The target is a DUF2849 domain-containing protein from a Rhodospirillaceae bacterium.

Target sequence: MSIRTSRIPAENTAQAITANRLSDGSVIYLTAKDNWSERIEDCQSAPDPQAAKVLLHQAQRHAANGHVVGPYLFKIEHENGTPVALGRREIIRTRGPSVGTDLKRPI

Starting antibody Fv, with heavy (HC) and light (LC) chains each numbered sequentially: VH: QVQLQQPGADLVRPGVSVKLSCKASGYDFAYSVMNWVKQRPGQGLEWIGMIFPVEDITRLSQKFKDKATLTVDKSSSTAYMQLSSPTSEDSAVYYCARSLSFYSGFDYWGQGTLVTVSA VL: DIVLTQSPASLTVSLGQRATISCRASKSVIYVINTYLEWYQQKPGQPPKLLIYRASNLESGIPARFSGSGSRTDFTLTINPVEADDVATYYCQQTVSSPPTFGGGTKLEIK

Predicted structure:
């Protein structure tokens, strides 16, 4: 049994935005330039709740404009020099439909 | 085209509060962050604070917490910075500058307002 | 507050040569996956202009002869080759923590 310690800070954890592109359903991430990339490495992270709220508002504007579907905040960390999504759903999303057959490109 | 319009100069008497304006166009004003930066003549750049209009979220440098007040008028896409109790130390160029988030660089700048506090 | 120390305070280079400007942060400017270091160019009587964002990404409309590199606390802006239009003061900025802070500037002169 593991006992969660409430004092371990999430220092290497931040929040970022993911959504799906309306035109093709691709998994995409909000970047620092207020556009979208299929690469999780390009995402803009928010280290605090106010910054995360700002990102969410920006993403919701993209959805209101009809470019993306279902934007939401997800947790991300940096593992061994590589950005890694937290949670099984988000890990599966980063792999895409076929890792070995094609590469997706940002909009 | 993103533009931030600021008045070129403002002559201010000591102790009389002044309100600087920054009118934005060419982007969605409510959903970007507006920053204010001070630069004394021949000196470097000093961040004053920022405001995110949608939620009216502000952050101020500790140095300016009793000097500057940031507000917006979303209907006119205008950001304001009020300087209270100006002294000669407040004579500077004041820039407004846009950023896309709290943790991003300032991609568009106004031309700055030269504030001169007369002795 | 994170202090950014730029060096040199000024430098003079010949047209066509390489200029190298250093920025050192008192604390790491990396948070999780992002490096929060920007570079600006400021000419007299003008506002700063963003050149490089997130340490190494060239801002749209900026010539490719500008580049940024570095990590954690040590960063470099490189101008290669230097052209007459590059006479300006250059600033680094960190945006990893509030307040965002700027370096003291580096004045670039030709000759």
């Amino acid at each position: 049994m593991s006992i969660r310690t409430s004092r371990i800070p999430a220092e290497n954890t931040a929040q970022a935005i993911t959504a799906n592109r309306l035109s093709d359903g691709s998994v995409i991430y909000l970047t620092a330039k207020d556009n979208w990339s299929e690469r999780i490495e390009d995402c803009q992270s928010a280290p605090d709740p106010q910054a995360a709220k700002v990102l969410l508002h920006q993403a919701q504007r993209h959805a209101a404009n009809g470019h993306v579907v279902g934007p939401y905040l997800f947790k991300i960390e940096h593992e061994n020099g590589t950005p890694v999504a937290l949670g099984r759903r988000e890990i599966i999303r980063t792999r895409g439909p076929s890792v070995g057959t094609d590469l997706k490109r940002p909009i | 085209q993103v533009q931030l319009q600021q008045p070129g100069a403002d002559l201010v008497r000591p102790g009389v509060s002044v309100k600087l304006s920054c009118k934005a166009s060419g982007y969605d004003f409510a959903y970007s962050v507006m920053n204010w930066v001070k630069q004394r003549p021949g000196q470097g750049l000093e961040w004053i604070g920022m405001i995110f209009p949608v939620e009216d979220i502000t952050r101020l440098s500790q140095k300016f917490k009793d000097k500057a007040t940031l507000t917006v008028d979303k209907s006119s896409s205008t950001a304001y910075m009020q300087l209270s109790s100006p002294t000669s130390e407040d004579s500077a160029v004041y820039y407004c500058a846009r950023s896309l988030s709290f943790y991003s660089g300032f991609d568009y700048w106004g031309q700055g307002t030269l504030v001169t506090v007369s002795a | 507050d994170i202090v950014l120390t730029q060096s040199p305070a000024s430098l003079t280079v010949s047209l066509g040569q390489r200029a190298t400007i250093s920025c050192r942060a008192s604390k790491s400017v990396i948070y999780v996956i992002n490096t929060y270091l920007e570079w600006y160019q400021q000419k007299p009587g003008q506002p700063p202009k963003l050149l490089i964002y997130r340490a190494s990404n060239l801002e749209s409309g900026i010539p490719a002869r500008f580049s940024g590199s570095g990590s954690r606390t040590d960063f470099t802006l490189t101008i290669n080759p230097v052209e007459a239009d590059d006479v300006a003061t250059y600033y680094c900025q960190q945006t990893v923590s509030s307040p965002p802070t700027f370096g003291g500037g580096t004045k670039l002169e030709i000759k």

Every structure and binding effect described here is predicted by computation, not measured.

With HC V54L/Y103R plus LC S98T, computed binding goes down sharply. The mutant cannot be placed reliably on the target, so only the old contacts offer clues. HC Y103 lies against target P47, D48 and A51 and hydrogen-bonds to D48, HC V54 touches target H57, and LC S98 has no stable contact. Losing the tyrosine ring is a plausible cause, but the mutations are not separated here. The starting design remains the current lead.

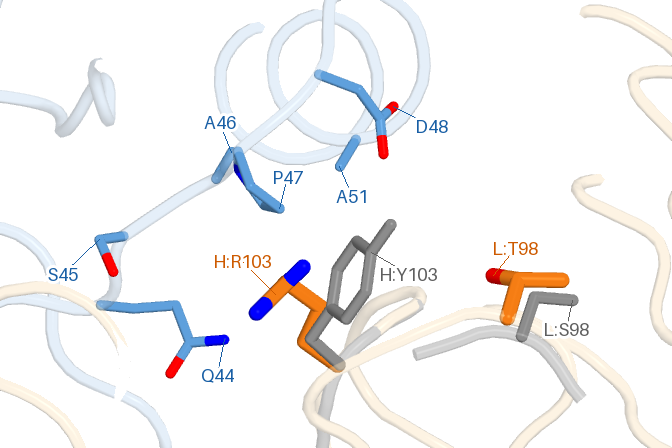
HC Y103R and LC S98T with target P47, D48 and A51, showing old side chains in gray, new ones in orange and target residues in blue. In every panel, a dashed line is a polar contact in that particular model; the text follows the consensus of the predictions, so the two can differ.

HC L100M leaves computed binding about the same and is not kept. In CDR-H3, methionine retains leucine's packing on target D34 and the backbone hydrogen bond to target Q58. It gives up target K33, while CDR-L1 picks up packing elsewhere.

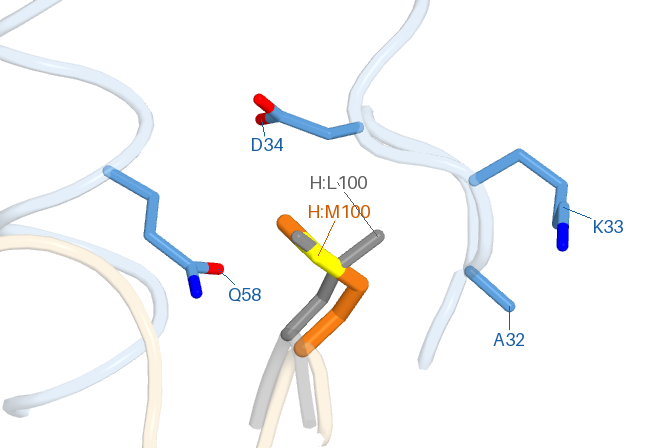
HC L100M with target K33, D34 and Q58.

For HC Y31L/F52Y/R59Q, the predicted effect is neutral, and the current lead stays. HC L31 still rests on target H57 and R61, though its backbone bond to Q58 is gone, and HC Y52 still covers target V54 and H57. HC Q59 loses arginine's salt bridge to target D48 and hydrogen bond to Q50. New hydrogen bonds from CDR-L1 may compensate.

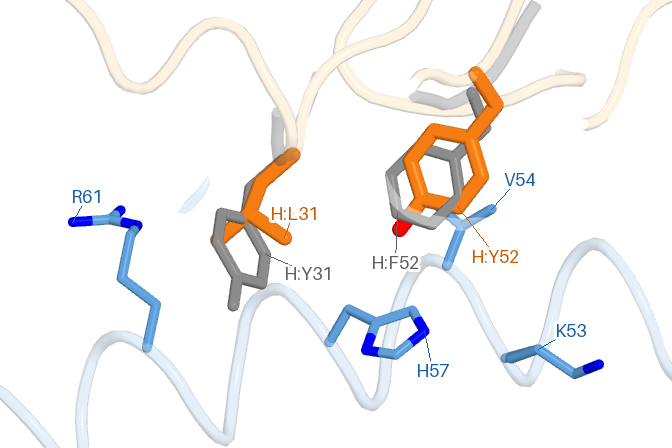
HC Y31L/F52Y with target V54, H57 and R61.

HC R59K/F102G plus LC I33Q is expected to reduce affinity greatly, and no dependable complex emerges. Glycine removes the CDR-H3 ring that lies on the target helix at Q50, A51 and V54. Glutamine puts a polar amide where LC I33 nestles among target C43, I76 and P83. Either loss of hydrophobic packing could be costly, and the lysine may contribute too.

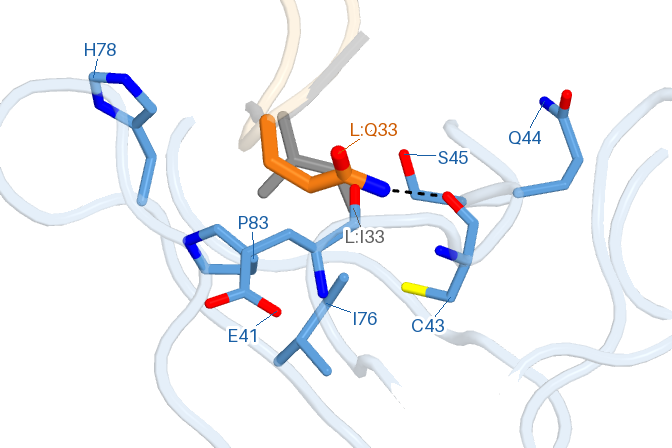
LC I33Q with target C43, I76 and P83.

Computed binding goes down with HC E55Y in CDR-H2. Both side chains pack against target K53 and H57 and hydrogen-bond to H57, so the contacts do not explain the drop. Possibly the negative charge is useful near target K53.

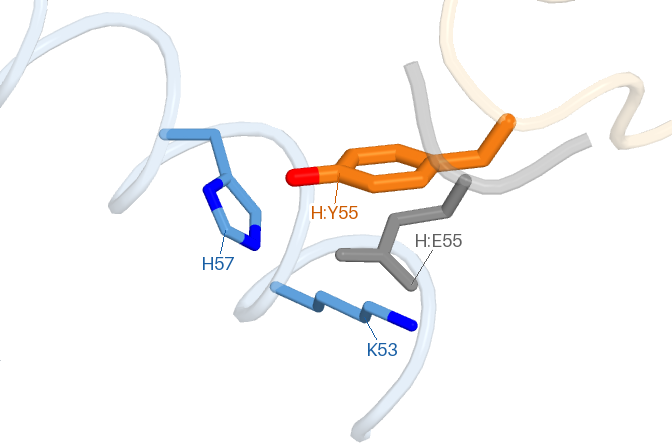
HC E55Y with target K53 and H57.

The predicted effect of HC L100E plus LC V32F/E59A is negative. HC E100 brings an acid close to target D34, and LC A59 forfeits the salt bridge to target K33. The larger LC F32 trades target N12, T13 and A14 for packing on S45, H78 and P83, while its loop neighbors lose target C43. Both electrostatics and crowding could be responsible.

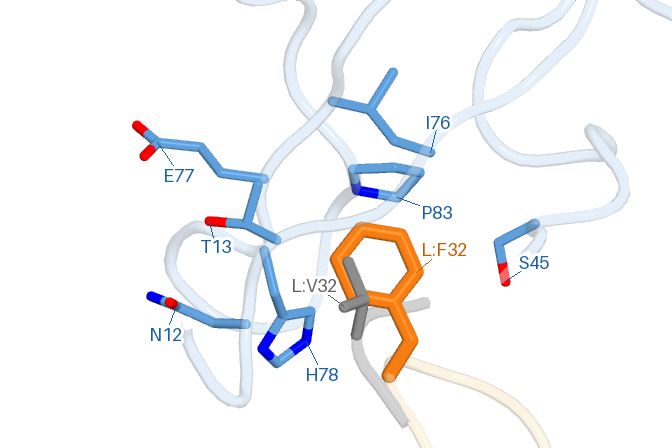
LC V32F with target S45, I76, H78 and P83.

HC R59N plus LC V32H/N34L sends computed binding far down. The binding geometry becomes uncertain, but leucine clearly lacks the amide with which LC N34 can hydrogen-bond to target C43 and S45. The mutant also removes the charge facing target D48 and makes the well-packed LC 32 position polar, so no single cause stands out.

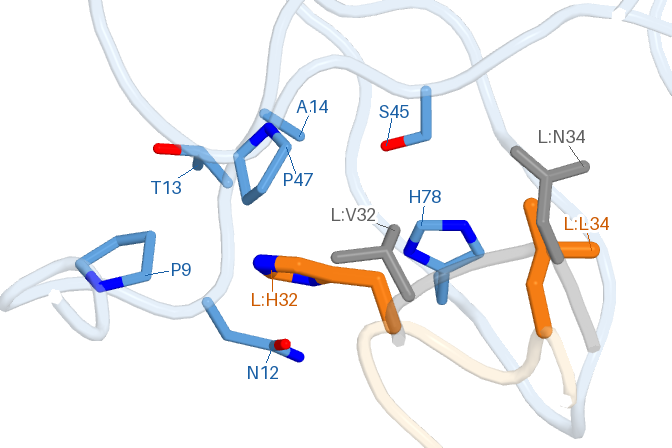
LC V32H/N34L with target T13, A14, S45 and H78.

LC Y53V is expected to reduce affinity. This framework tyrosine leans on target K33, and valine makes no lasting contact. An aromatic ring offers a broad surface for lysine's aliphatic stem, which valine is probably too short to reach.

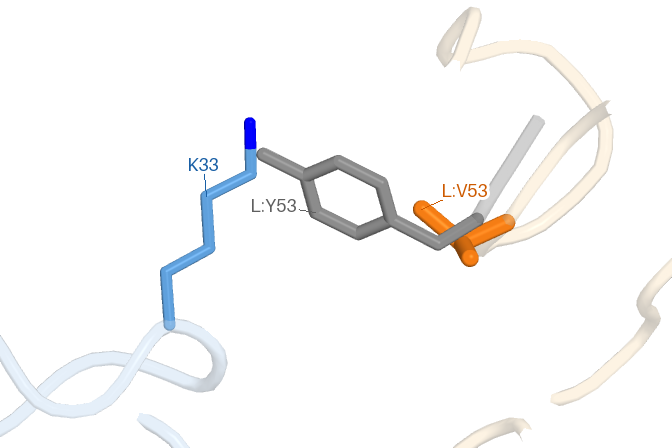
LC Y53V with target K33.

For HC F52N plus LC N34Y/R54H, the predicted effect is strongly negative, with no trustworthy bound model. In the current lead, HC F52 covers target V54 and H57, LC R54 touches target A32, and LC N34 bonds to the target backbone at C43 and S45. Asparagine offers less packing surface than phenylalanine, and tyrosine may be too bulky at LC 34, though neither idea is tested alone.

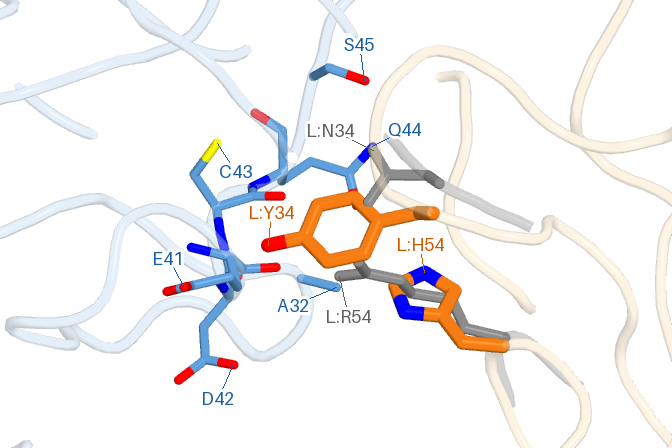
LC N34Y/R54H, overlaid on the current lead's pose, with target A32, C43 and S45.

Computed binding holds steady with HC S101N. Serine only grazes target Q44, V54, L55 and Q58, whereas the larger asparagine settles against Q44 and L55. The closer fit brings no evident benefit, so serine stays.

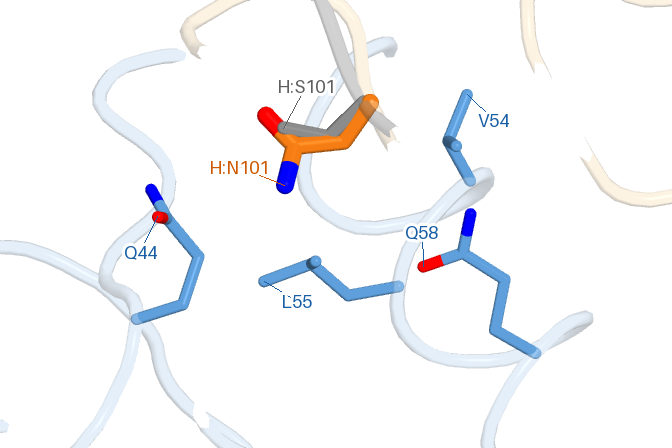
HC S101N with target Q44, V54, L55 and Q58.

HC Y31R/L100V/F102P is expected to reduce affinity by a wide margin. Its own contacts cannot be assigned with confidence. Arginine could be repelled by target R61, where HC Y31 normally rests, and valine has less reach toward target K33 and D34. Proline removes the ring covering target A51 and V54 and may also reshape CDR-H3.

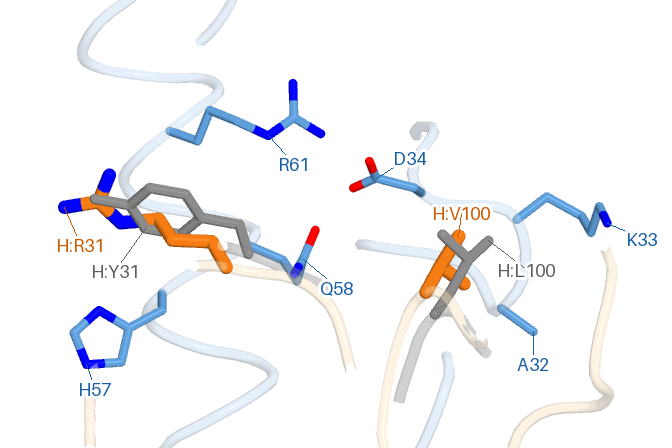
HC Y31R/L100V with target K33, D34, H57 and R61.

LC V32L has a neutral predicted effect and is not adopted. Valine fits against target N12, T13, A14, I76 and E77, while leucine packs on A14 and H78 and keeps the backbone bond to H78. Neighboring LC residues lose target C43, but new salt bridges from HC D28 to target R61 and HC E55 to target K53 may offset that.

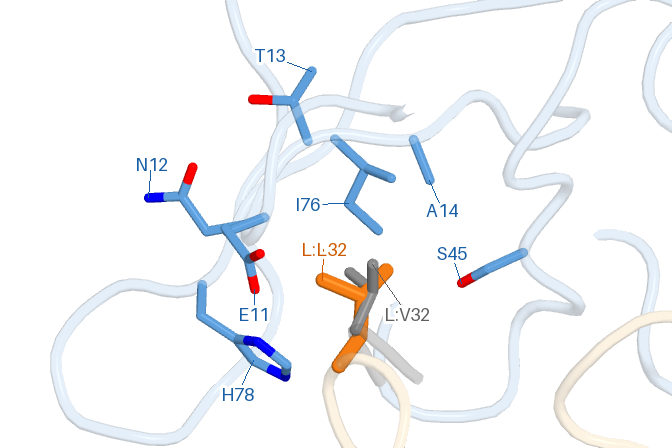
LC V32L with target N12, A14, I76 and H78.

With HC I57D, computed binding goes down. This CDR-H2 isoleucine sits against target Q50, which aspartate hardly reaches. HC R59 also loses its hydrogen bond to target Q50, and HC F102 its contact with target A51, suggesting that the nonpolar side chain helps organize this patch.

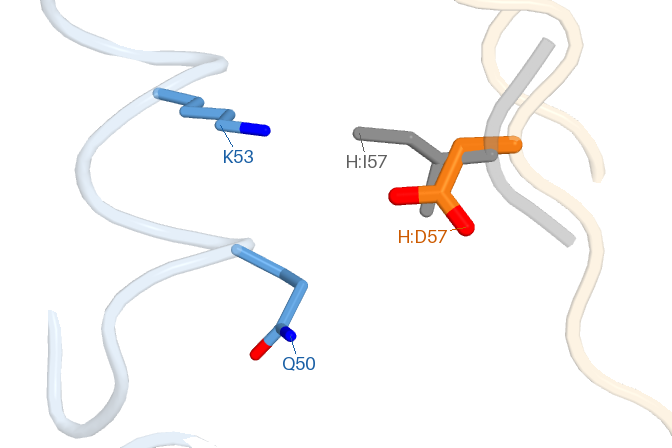
HC I57D with target Q50 and K53.

LC Y36F is expected to enhance affinity and becomes the current lead. The CDR-L1 tyrosine hydrogen-bonds to the side chain and backbone of target S45, whereas phenylalanine packs against target P47. Aromatic rings pair well with proline, and the hydroxyl's bonds may not have repaid the cost of removing it from water. LC N34 still supplies hydrogen bonds to target S45.

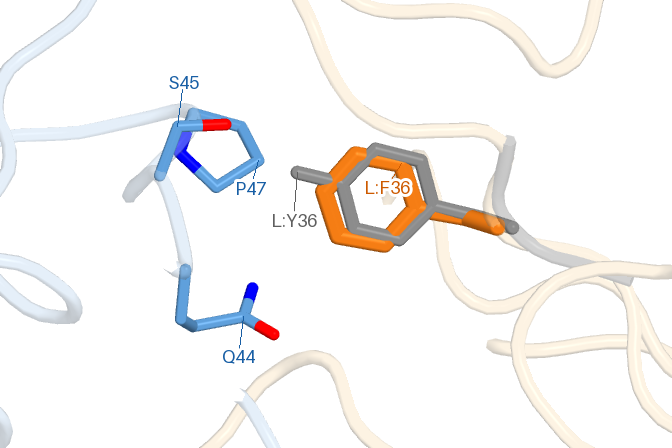
LC Y36F with target Q44, S45 and P47.

Adding LC V96L leaves computed binding essentially unchanged. The longer CDR-L3 side chain turns a glancing touch on target P47 into proper packing, but that may add little with LC F36 already there. The mutation is not carried forward.

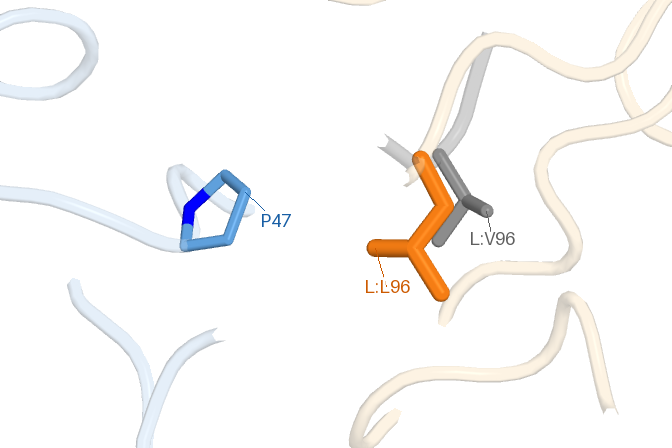
LC V96L with target P47.

Computed binding goes up with HC V54L, which joins LC Y36F in the current lead. Both valine and leucine contact target H57, so the gain may reflect a better fit of the longer side chain against the imidazole ring. LC V32 also regains target I76. This mutation was part of the first mutant, which suggests that its companions caused that drop, although the background now differs.

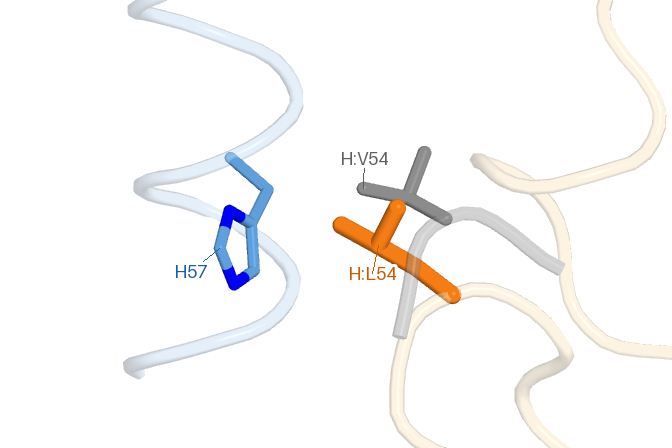
HC V54L with target H57.

The predicted effect of LC Y53G is negative, so tyrosine stays. Glycine abandons the packing on target K33, and LC E59 loses its salt bridge to the same lysine. A new backbone hydrogen bond from LC L58 to target K33 apparently cannot make up for this. As with valine, removing the ring seems costly.

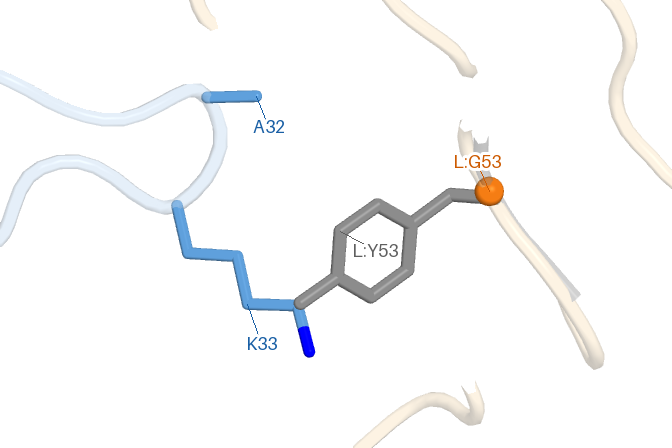
LC Y53G with target A32 and K33.

For LC I30K/N57K/S98Y, the predicted effect is positive, and the mutant becomes the current lead. None of the original residues holds a stable target contact. LC K30 now just brushes target H78, LC K57 does the same with target D42, and LC Y98 remains unengaged. Elsewhere, HC S101 gains a hydrogen bond to target Q58 and HC F52 loses target H57. Attraction between LC K57 and target D42 could help, but these contacts do not establish a cause or single out a mutation.

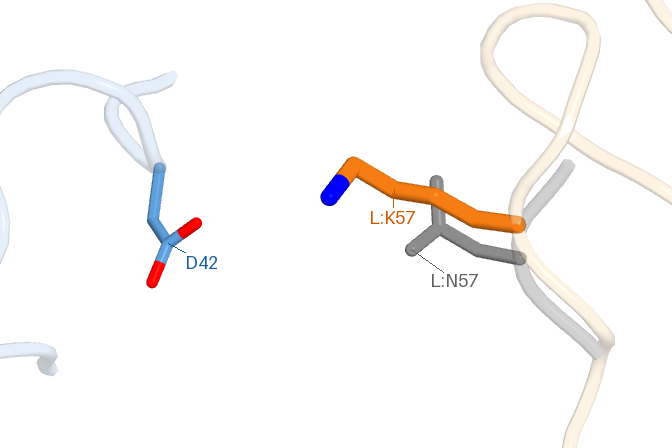
LC N57K with target D42.

The best design overall carries HC V54L and LC I30K/Y36F/N57K/S98Y. Its computed binding is far above that of the start, and its interface is predicted with confidence.

Final sequence: VH: QVQLQQPGADLVRPGVSVKLSCKASGYDFAYSVMNWVKQRPGQGLEWIGMIFPLEDITRLSQKFKDKATLTVDKSSSTAYMQLSSPTSEDSAVYYCARSLSFYSGFDYWGQGTLVTVSA VL: DIVLTQSPASLTVSLGQRATISCRASKSVKYVINTFLEWYQQKPGQPPKLLIYRASKLESGIPARFSGSGSRTDFTLTINPVEADDVATYYCQQTVSYPPTFGGGTKLEIK

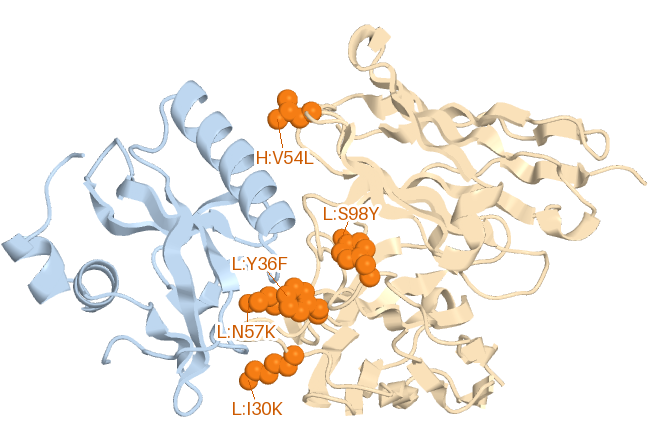
The whole final complex, with the target in pale blue, the binder in pale orange and side chains that differ from the start as orange spheres.

Along the target helix from Q50 to R61, the predictions favor nonpolar and aromatic packing: HC I57 on target Q50, HC F102 on target A51 and V54, and HC L54 on target H57. HC Y103 and LC F36 extend this cover over target P47. Acidic HC E55 and D28 complement target K53 and R61, while target K33 is best served by the ring of LC Y53 with LC E59 nearby. In CDR-L1, the modelled interface uses aliphatic LC V32 and I33 around target I76, and the small amide of LC N34 against the target backbone at C43 and S45.

The predictions argue most directly against shrinking LC Y53, putting aspartate at HC 57 or swapping HC E55 for tyrosine. They also caution against replacing HC F102, HC Y103 or LC N34, and against like charges beside target D34 or R61, though that evidence comes only from combined mutations. Extra contacts alone are a poor guide: closer packing at HC 101 or LC 96 leaves computed binding level, while trading hydrogen bonds for ring packing at LC 36 raises it.